User: The target is the bacterial Tox-ART-HYD1 domain-containing protein, and the binder is a nanobody, with each chain numbered sequentially.
Target sequence: MGGDTGKQSLYHYTNEKGANGIFDSNQLNPSLKANNPKDVRYGDGQYLSDIAPETKTPAQLAKQFINVPNKYKYTHYVEIDVSGLEVIKGRDGVFVIPNETALDLIGRIVRSGKVGGK
Starting nanobody: QVKLEESGGGSVQTGGSLRLTCAASGRTSSIWVMGWFRQAPGKEREFVSGIIVDLGKTGYADSVKGRFTISRDNAKNTVDLQMNSLKPEDTAIYYCAADFAFYGNWAPENFKYWGQGTQVTVSS

This is the structural model for those sequences.
Amino acid sequence: MGGDTGKQSLYHYTNEKGANGIFDSNQLNPSLKANNPKDVRYGDGQYLSDIAPETKTPAQLAKQFINVPNKYKYTHYVEIDVSGLEVIKGRDGVFVIPNETALDLIGRIVRSGKVGGK
Amino acid sequence: QVKLEESGGGSVQTGGSLRLTCAASGRTSSIWVMGWFRQAPGKEREFVSGIIVDLGKTGYADSVKGRFTISRDNAKNTVDLQMNSLKPEDTAIYYCAADFAFYGNWAPENFKYWGQGTQVTVSS
């Protein structure tokens, strides 16, 4: 039970398949270092951002998150209420909820949509 | 800018069926949700059915569950409402609505774009 250092809501960026999975399960799976050692820089957990979906294109988000423009990885978003959760800043625009298991999103989904849809 | 046009309204007897279609035009690639609402004389506009269009996830008002089915035509910018087992209580103007975001509920104030409505009348 770590301290609550996070913001009230943060964004999870994903593709259509990922968004579908979240709505099917009401869960957000963690990124695990065992599965993705290069991409899981700040520990196992749910990776989120404070960058609003209206402010960047999918390619700009990919440049920010993985330093390679890509218009297919970050096409959808889910805004998640993280109140009461431990949230650790990894770097500018990147936050993690330390966790080895799925995060239950019931009561936490603030909104969802497509990147650049507003 | 999104423009919505409803079609398929009309008069039927109790127990009948109607199919409504909502066609979207304009900035349709940004539409995340579409829904149907209805308003009877002297009543507030109420939710009927909705869909997260890319994902096919649907919601229904309790009063229409099992009788109405919302569907998205494949690759088209349309959604349909199949209305079966119609009752006089279903008489209303039916409105199509759309928005670029889903806020976890189907409240009409969450929808930015609205059609002009189509009348559905169900007689005894």
Every structure and every verdict on binding discussed here comes from computation, not from experiment. Is predicted binding preserved, improved, or reduced following Ser29Tyr in CDR1 together with Phe100Leu in CDR3?

Advisor: Reduced, by prediction, so the starting design stays the current lead. The contacts don't show why. Residue 29 holds the target's Lys114 through a backbone hydrogen bond, and Tyr29 keeps it. Phe100 lies against the target's Gly117 and Lys118, and Leu100 still touches both. The two swaps came together, so neither can be singled out.

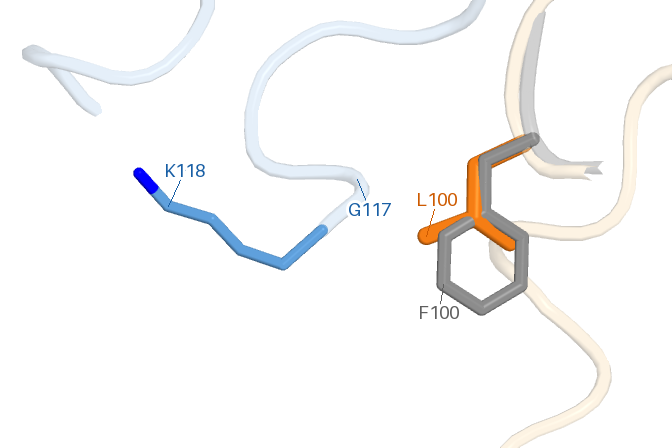
Phe100Leu beside the target's Gly117 and Lys118, with the old side chain in gray, the new one in orange and the target in blue. The close-ups each come from a single predicted structure, whose polar contacts are dashed; the text follows the consensus of the predictions, so the two can differ.

User: Take Leu55Ile in CDR2 with Ala101Gly in CDR3. Does this pair reduce the nanobody's predicted affinity for the target?

Advisor: Yes, it is predicted to reduce it by a large margin, and the current lead is unchanged. Ile55 still rests against the target's Asn20 and Phe23, as Leu55 did. Ala101 has only light contact with Tyr77 and Ser112, and Gly101 keeps just the Ser112 part. The larger change is at Lys57, which loses its hydrogen bond to Asn20 and its salt bridge with Asp24. Losing that charge pairing probably hurts, though which swap causes it is unresolved.

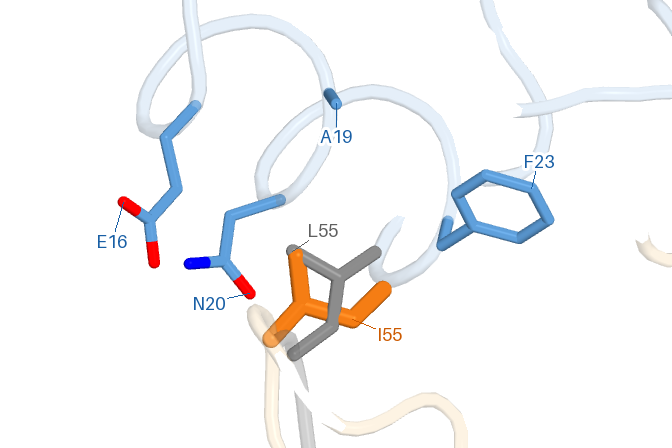
Leu55Ile near the target's Glu16, Ala19, Asn20 and Phe23.

User: Next, Ile31Phe in CDR1 and Tyr103Thr in CDR3. Is this variant likely to be stickier toward the target?

Advisor: No, it is predicted to be far less sticky, and the current lead holds. Ile31 makes a backbone hydrogen bond to the target's Lys114, whereas Phe31 only grazes that residue. Tyr103 lies against Arg111, and Thr103 manages no more than slight contact with Val110 and Arg111. A likely factor is that Thr is small and has no aromatic ring to cover Arg111, but the pair doesn't separate the two effects.

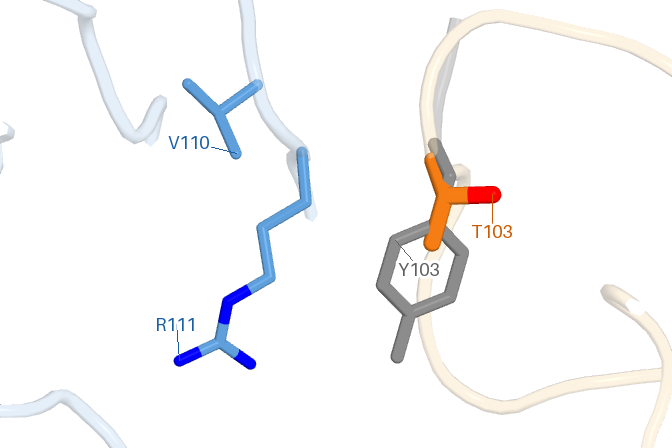
Tyr103Thr near the target's Val110 and Arg111.

User: What about Ser30Asp in CDR1 with Asp54Gly in CDR2: is predicted binding preserved, improved, or reduced?

Advisor: Reduced, and heavily, according to the predictions; the current lead stays. Ser30 sits against the target's Gly117. Asp54 forms a salt bridge with Lys114, although it also lies near the like-charged Glu16. In the variant, neither new residue is placed reliably by the model. Gly54 has no side chain to offer Lys114 a negative charge, which plausibly contributes, but Asp30 may matter too.

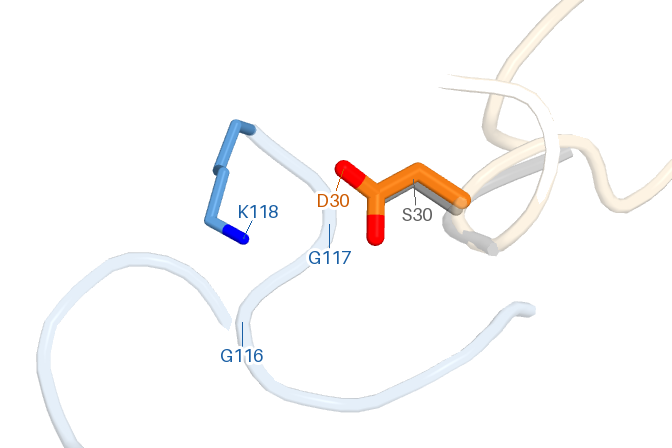
Ser30Asp near the target's Gly116, Gly117 and Lys118.

User: Does Arg27Lys in CDR1, paired with Leu55Trp in CDR2, reduce the predicted affinity?

Advisor: Yes, the predicted drop is large, and the current lead is kept. Arg27 makes only light contact with the target's Gly116, Gly117 and Lys118, while Leu55 rests against Asn20 and Phe23. The model can't settle on a position for Lys27 or Trp55, so there are no new contacts to compare. Arg27Lys keeps the positive charge, while Leu55Trp adds a great deal of bulk. That bulk may be hard to fit, but the pair leaves this open.

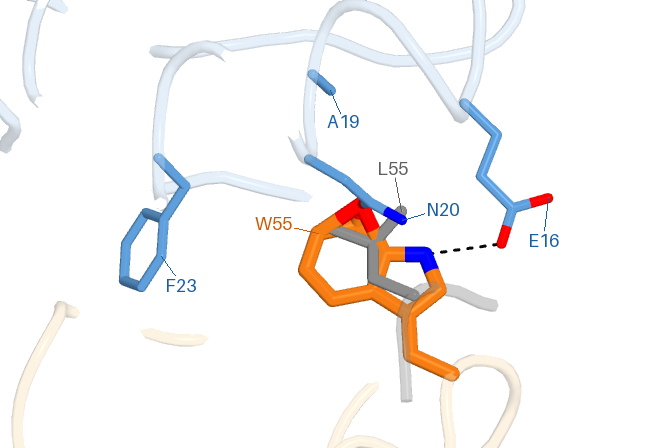
Leu55Trp near the target's Glu16, Ala19, Asn20 and Phe23.

User: Now Lys57Asn in CDR2 and Tyr103Trp in CDR3. Is the nanobody likely to become stickier?

Advisor: No, it is predicted to become much less sticky, and the current lead stands. Lys57 has a hydrogen bond to the target's Asn20 and a salt bridge with Asp24; Tyr103 covers Arg111. Neither replacement gets a dependable position in the model. Asn57 is neutral and can't pair with the charge on Asp24, which is a probable part of the loss. The share due to Trp103 is unknown.

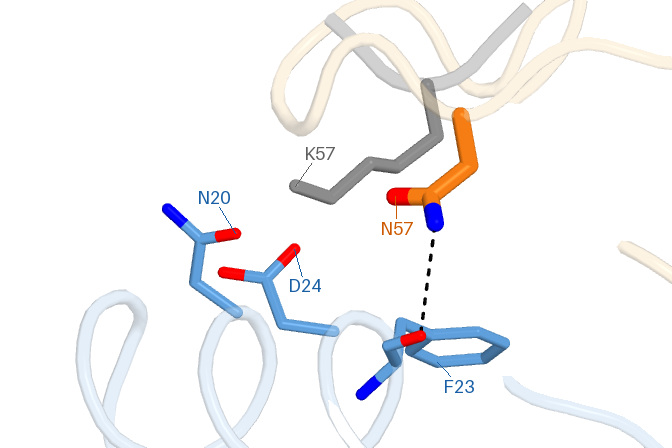
Lys57Asn near the target's Asn20, Phe23 and Asp24.

User: Two CDR3 swaps next, Phe100Leu and Phe102Trp. Is predicted binding preserved, improved, or reduced?

Advisor: Reduced, by prediction, and the current lead remains. Leu100 keeps the contacts Phe100 has with the target's Gly117 and Lys118. Trp102 keeps the backbone-to-backbone hydrogen bond with Ser112 and even adds contact with Phe23. Elsewhere, Ile31 loses its backbone hydrogen bond to Lys114. These contacts don't clearly account for the result, and an added contact evidently doesn't guarantee a gain.

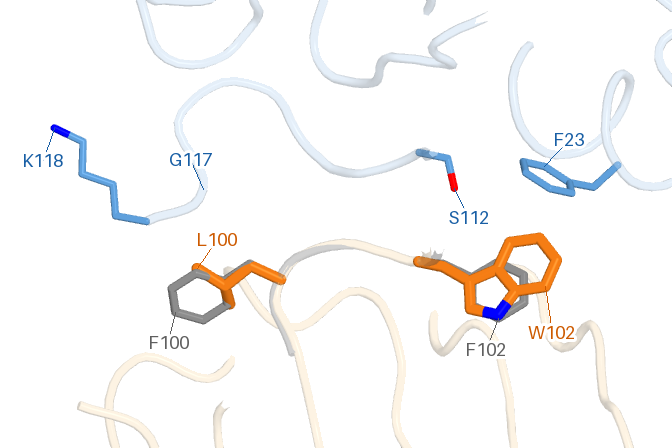
Phe100Leu and Phe102Trp near the target's Phe23, Ser112, Gly117 and Lys118.

User: Consider Leu55Phe in CDR2 on its own. Does it reduce the predicted affinity?

Advisor: Yes, by a large predicted margin, and the current lead is unchanged. Leu55 lies against the target's Asn20 and Phe23, but the model finds no trustworthy placement for Phe55. This is a single swap, so the loss belongs to it in this background. Phe is larger than Leu and may not be accommodated here, though without a reliable position that stays tentative.

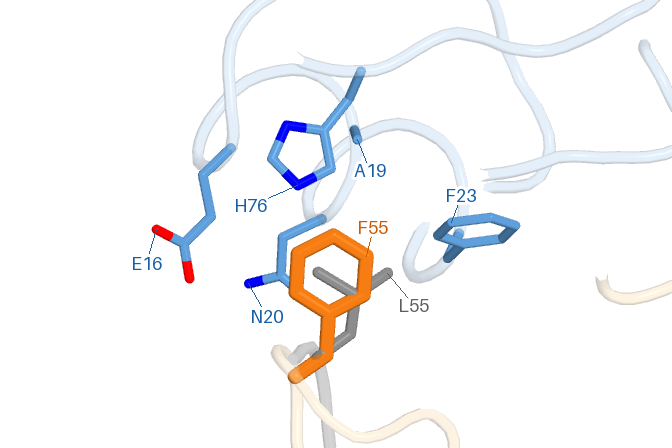
Leu55Phe near the target's Glu16, Ala19, Asn20, Phe23 and His76.

User: Is Ser30Tyr in CDR1, also made alone, likely to make the nanobody stickier?

Advisor: Yes, it is predicted to be stickier, and this variant becomes the current lead. Ser30 touches the target's Gly117; Tyr30 spreads across both Gly116 and Gly117. The likely reason is size: a broad aromatic ring can cover more of this glycine-rich stretch than a small Ser can.

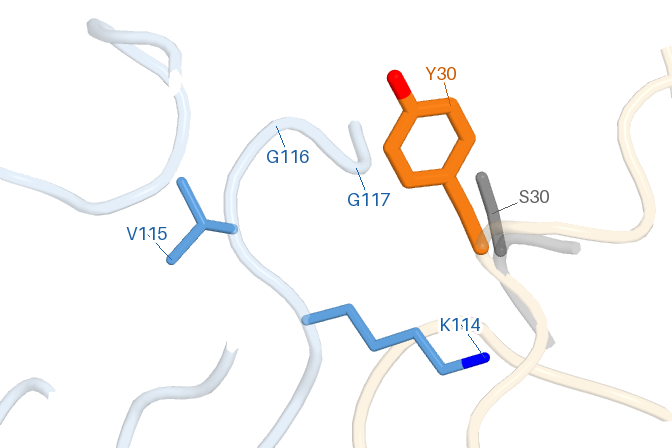
Ser30Tyr near the target's Lys114, Val115, Gly116 and Gly117.

User: Building on Tyr30, take Trp32Phe in CDR1 with Lys57Arg in CDR2. Is predicted binding preserved, improved, or reduced?

Advisor: Improved, by prediction, so this variant takes over as the current lead. Trp32 lies against the target's His76, Ser112, Gly113 and Lys114 and hydrogen-bonds to Ser112. Phe32 gives up that bond and the Lys114 contact but keeps the other three neighbors. Arg57 retains the salt bridge with Asp24, adds a hydrogen bond to Asn20 and reaches Phe23. Nearby, Leu55 gains contact with Glu16 and a backbone hydrogen bond to Asn20. The richer contacts around Arg57 probably help, but the pair doesn't prove which swap matters.

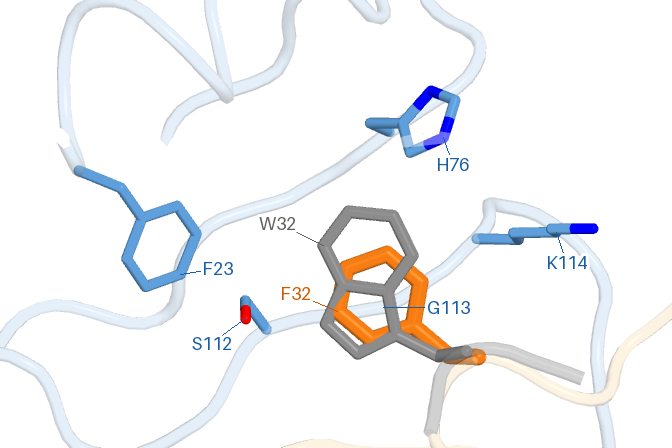
Trp32Phe near the target's Phe23, His76, Ser112, Gly113 and Lys114.

User: Does Phe32Lys in CDR1 reduce the predicted affinity of this new lead?

Advisor: Yes, the predicted reduction is large, and the current lead stays. Phe32 rests against the target's His76, Ser112 and Gly113, while Lys32 has no position the model trusts. With only one swap, the loss can be assigned to it. Lys replaces an aromatic ring with a flexible positive chain, and the target's own Lys114 is close by, so repulsion between like charges is a plausible cause.

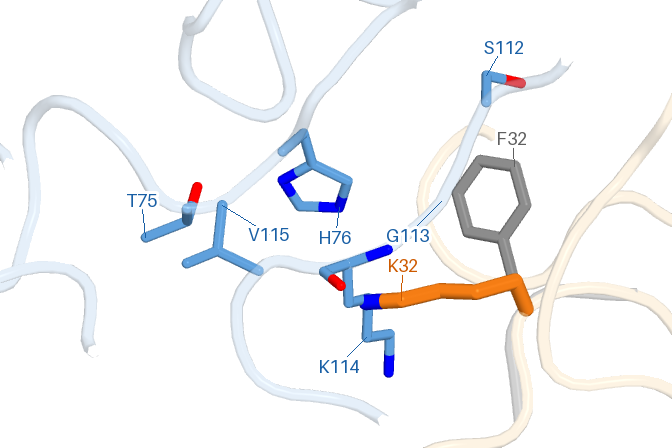
Phe32Lys laid onto the earlier design's pose, near the target's Thr75, His76, Ser112, Gly113, Lys114 and Val115.

User: Try Tyr30Asp in CDR1 and Arg57Lys in CDR2. Is this variant likely to be stickier?

Advisor: No, it is predicted to be less sticky, and the current lead holds. Tyr30 covers the target's Gly116 and Gly117, but Asp30 only brushes Lys114 and Gly117. Lys57 preserves the hydrogen bond to Asn20 and the salt bridge with Asp24, but not the contact with Phe23. Leu55 also loses its contact with Glu16 and its backbone hydrogen bond to Asn20. Losing the aromatic cover at position 30 probably contributes, with Lys57 as a possible partner in the loss.

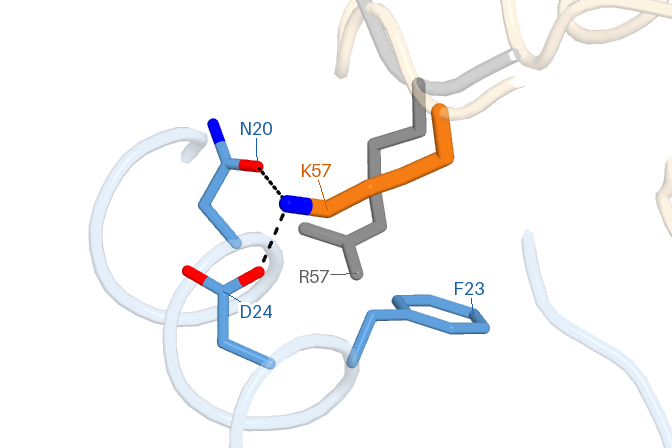
Arg57Lys near the target's Asn20, Phe23 and Asp24.

User: Leu55Phe returns in CDR2, now on the current lead and with Phe100Ile in CDR3. Is predicted binding preserved, improved, or reduced?

Advisor: Improved, by prediction, and this variant becomes the current lead. Phe55 rests against the target's Glu16, Ala19, Asn20 and Phe23, just as Leu55 does here, though the backbone hydrogen bond to Asn20 goes. Ile100 keeps Lys118 but loses Gly117. Arg57 gains a side-chain hydrogen bond to the backbone of Asn20 and contact with Asp24. Phe55 now has a settled place, which it lacked in the starting design. The changed surroundings may explain that, but whether they or Ile100 make the difference is untested.

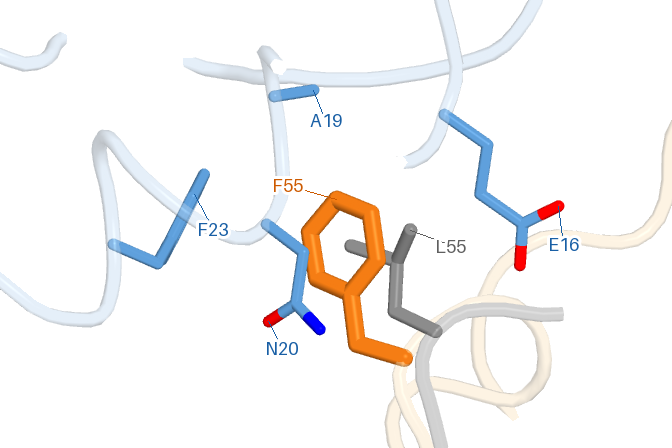
Leu55Phe near the target's Glu16, Ala19, Asn20 and Phe23.

User: Does the CDR3 pair Ala101Ser and Phe102Leu reduce the predicted affinity?

Advisor: Yes, by a large predicted margin, and the current lead is unchanged. Ser101 does gain a hydrogen bond to the target's Tyr77 and contact with Arg111. Leu102 keeps the backbone-to-backbone hydrogen bond with Ser112 but loses Phe102's contact with Phe23. Arg57 also loses its hydrogen bond to the backbone of Asn20. Losing aromatic contact with Phe23 is a reasonable suspect, although the two swaps aren't separated.

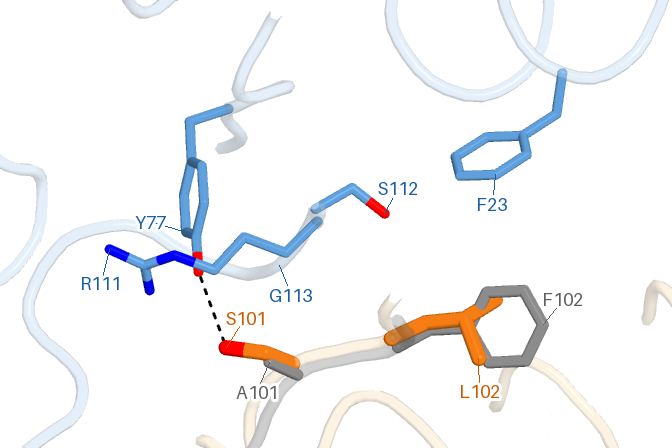
Ala101Ser and Phe102Leu near the target's Phe23, Tyr77, Arg111, Ser112 and Gly113.

User: Is Phe55Tyr in CDR2 likely to make the current lead stickier?

Advisor: No, it is predicted to be less sticky, so Phe55 stays in the current lead. Tyr55 still touches the target's Ala19, Asn20 and Phe23 and gains a hydrogen bond to Ser112, but it loses contact with Glu16. The added hydroxyl is polar, and probably suits this partly greasy patch less well than plain Phe; the new hydrogen bond doesn't appear to compensate.

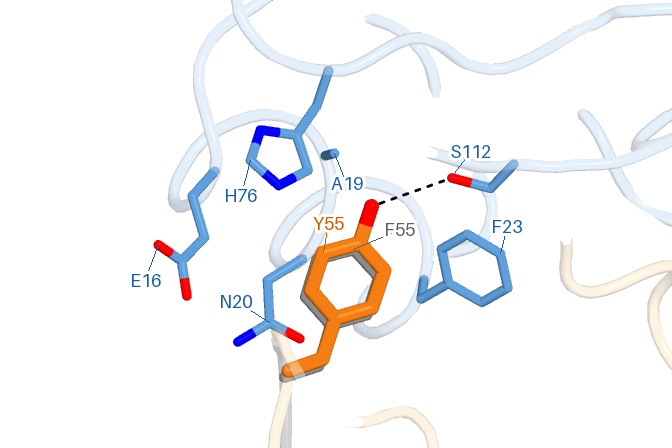
Phe55Tyr near the target's Glu16, Ala19, Asn20, Phe23, His76 and Ser112.

User: With Tyr30Met in CDR1, is predicted binding preserved, improved, or reduced?

Advisor: Reduced, by prediction, and the current lead keeps Tyr30. Tyr30 lies over the target's Gly116 and Gly117, while Met30 shifts to Lys114 and Gly116. Met is greasy but has no aromatic ring, so it probably makes a poorer cover for the glycines.

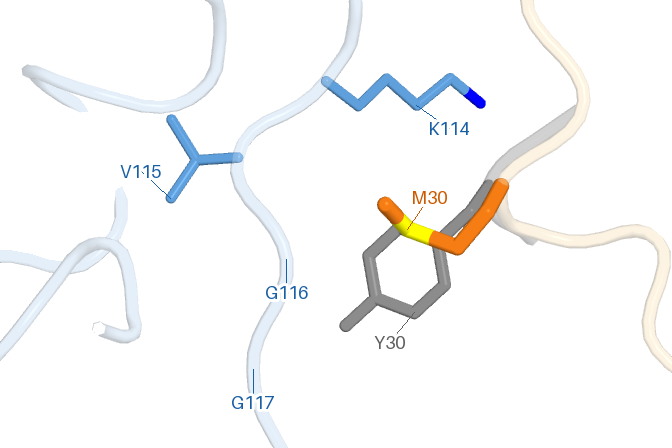
Tyr30Met near the target's Lys114, Val115, Gly116 and Gly117.

User: And Asp54Asn in CDR2: does it reduce the predicted affinity?

Advisor: Yes, it is predicted to reduce it, and the current lead stands. Asp54 has a salt bridge with the target's Lys114 and a hydrogen bond to His76, despite sitting near the like-charged Glu16. Asn54 eases that clash and hydrogen-bonds to both Glu16 and His76, but a neutral side chain can't form the salt bridge. Arg57 loses its hydrogen bonds to Asn20 as well. The lost charge pairing with Lys114 probably outweighs the relief at Glu16.

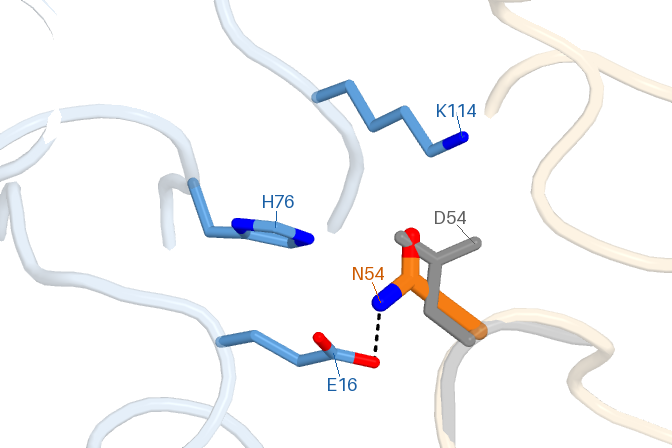
Asp54Asn near the target's Glu16, His76 and Lys114.

User: Which design is best overall, and how does it differ from the start?

Advisor: It is the current lead, carrying Ser30Tyr, Trp32Phe, Leu55Phe, Lys57Arg and Phe100Ile. It is predicted to bind far better than the starting design, though whether it really binds is unknown.
Final nanobody: QVKLEESGGGSVQTGGSLRLTCAASGRTSYIFVMGWFRQAPGKEREFVSGIIVDFGRTGYADSVKGRFTISRDNAKNTVDLQMNSLKPEDTAIYYCAADIAFYGNWAPENFKYWGQGTQVTVSS

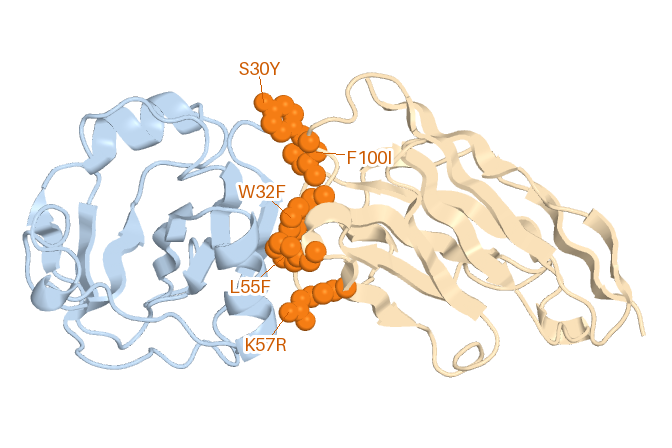
The whole final complex, with the target in pale blue, the nanobody in pale orange and the side chains that differ from the start as orange spheres.

User: What does this target want from a binder?

Advisor: The predictions favor a nanobody that matches charges at two points and lays aromatic or greasy side chains between them. In CDR2, position 54 should be negative to pair with the target's Lys114; neutral Asn alone costs predicted binding. Position 57 should be positive for Asp24. Arg is in the best design, Lys also makes the salt bridge, and neutral Asn appears only in a losing pair.

Position 55 faces Glu16, Ala19, Asn20 and Phe23 and favors a nonpolar side chain, but context matters: Phe fails alone in the starting design, then succeeds later beside Ile100. Tyr is disfavored there, and Trp and Ile appear only in losing pairs.

In CDR1, position 30 favors Tyr over the Gly116 and Gly117 stretch, ahead of Ser and Met, with Asp found only in losing pairs. Position 32 favors an aromatic residue against Ser112 and Gly113, and Lys should be avoided.

CDR3 lessons are softer, because every swap there came in a pair. Phe102 and Tyr103, which meet Phe23 and Arg111, are best left alone on present evidence. Ile100 belongs to a winning pair, but its own contribution is unresolved. Across the whole interface, a new hydrogen bond is a poor trade if it costs a salt bridge or a well-placed aromatic ring.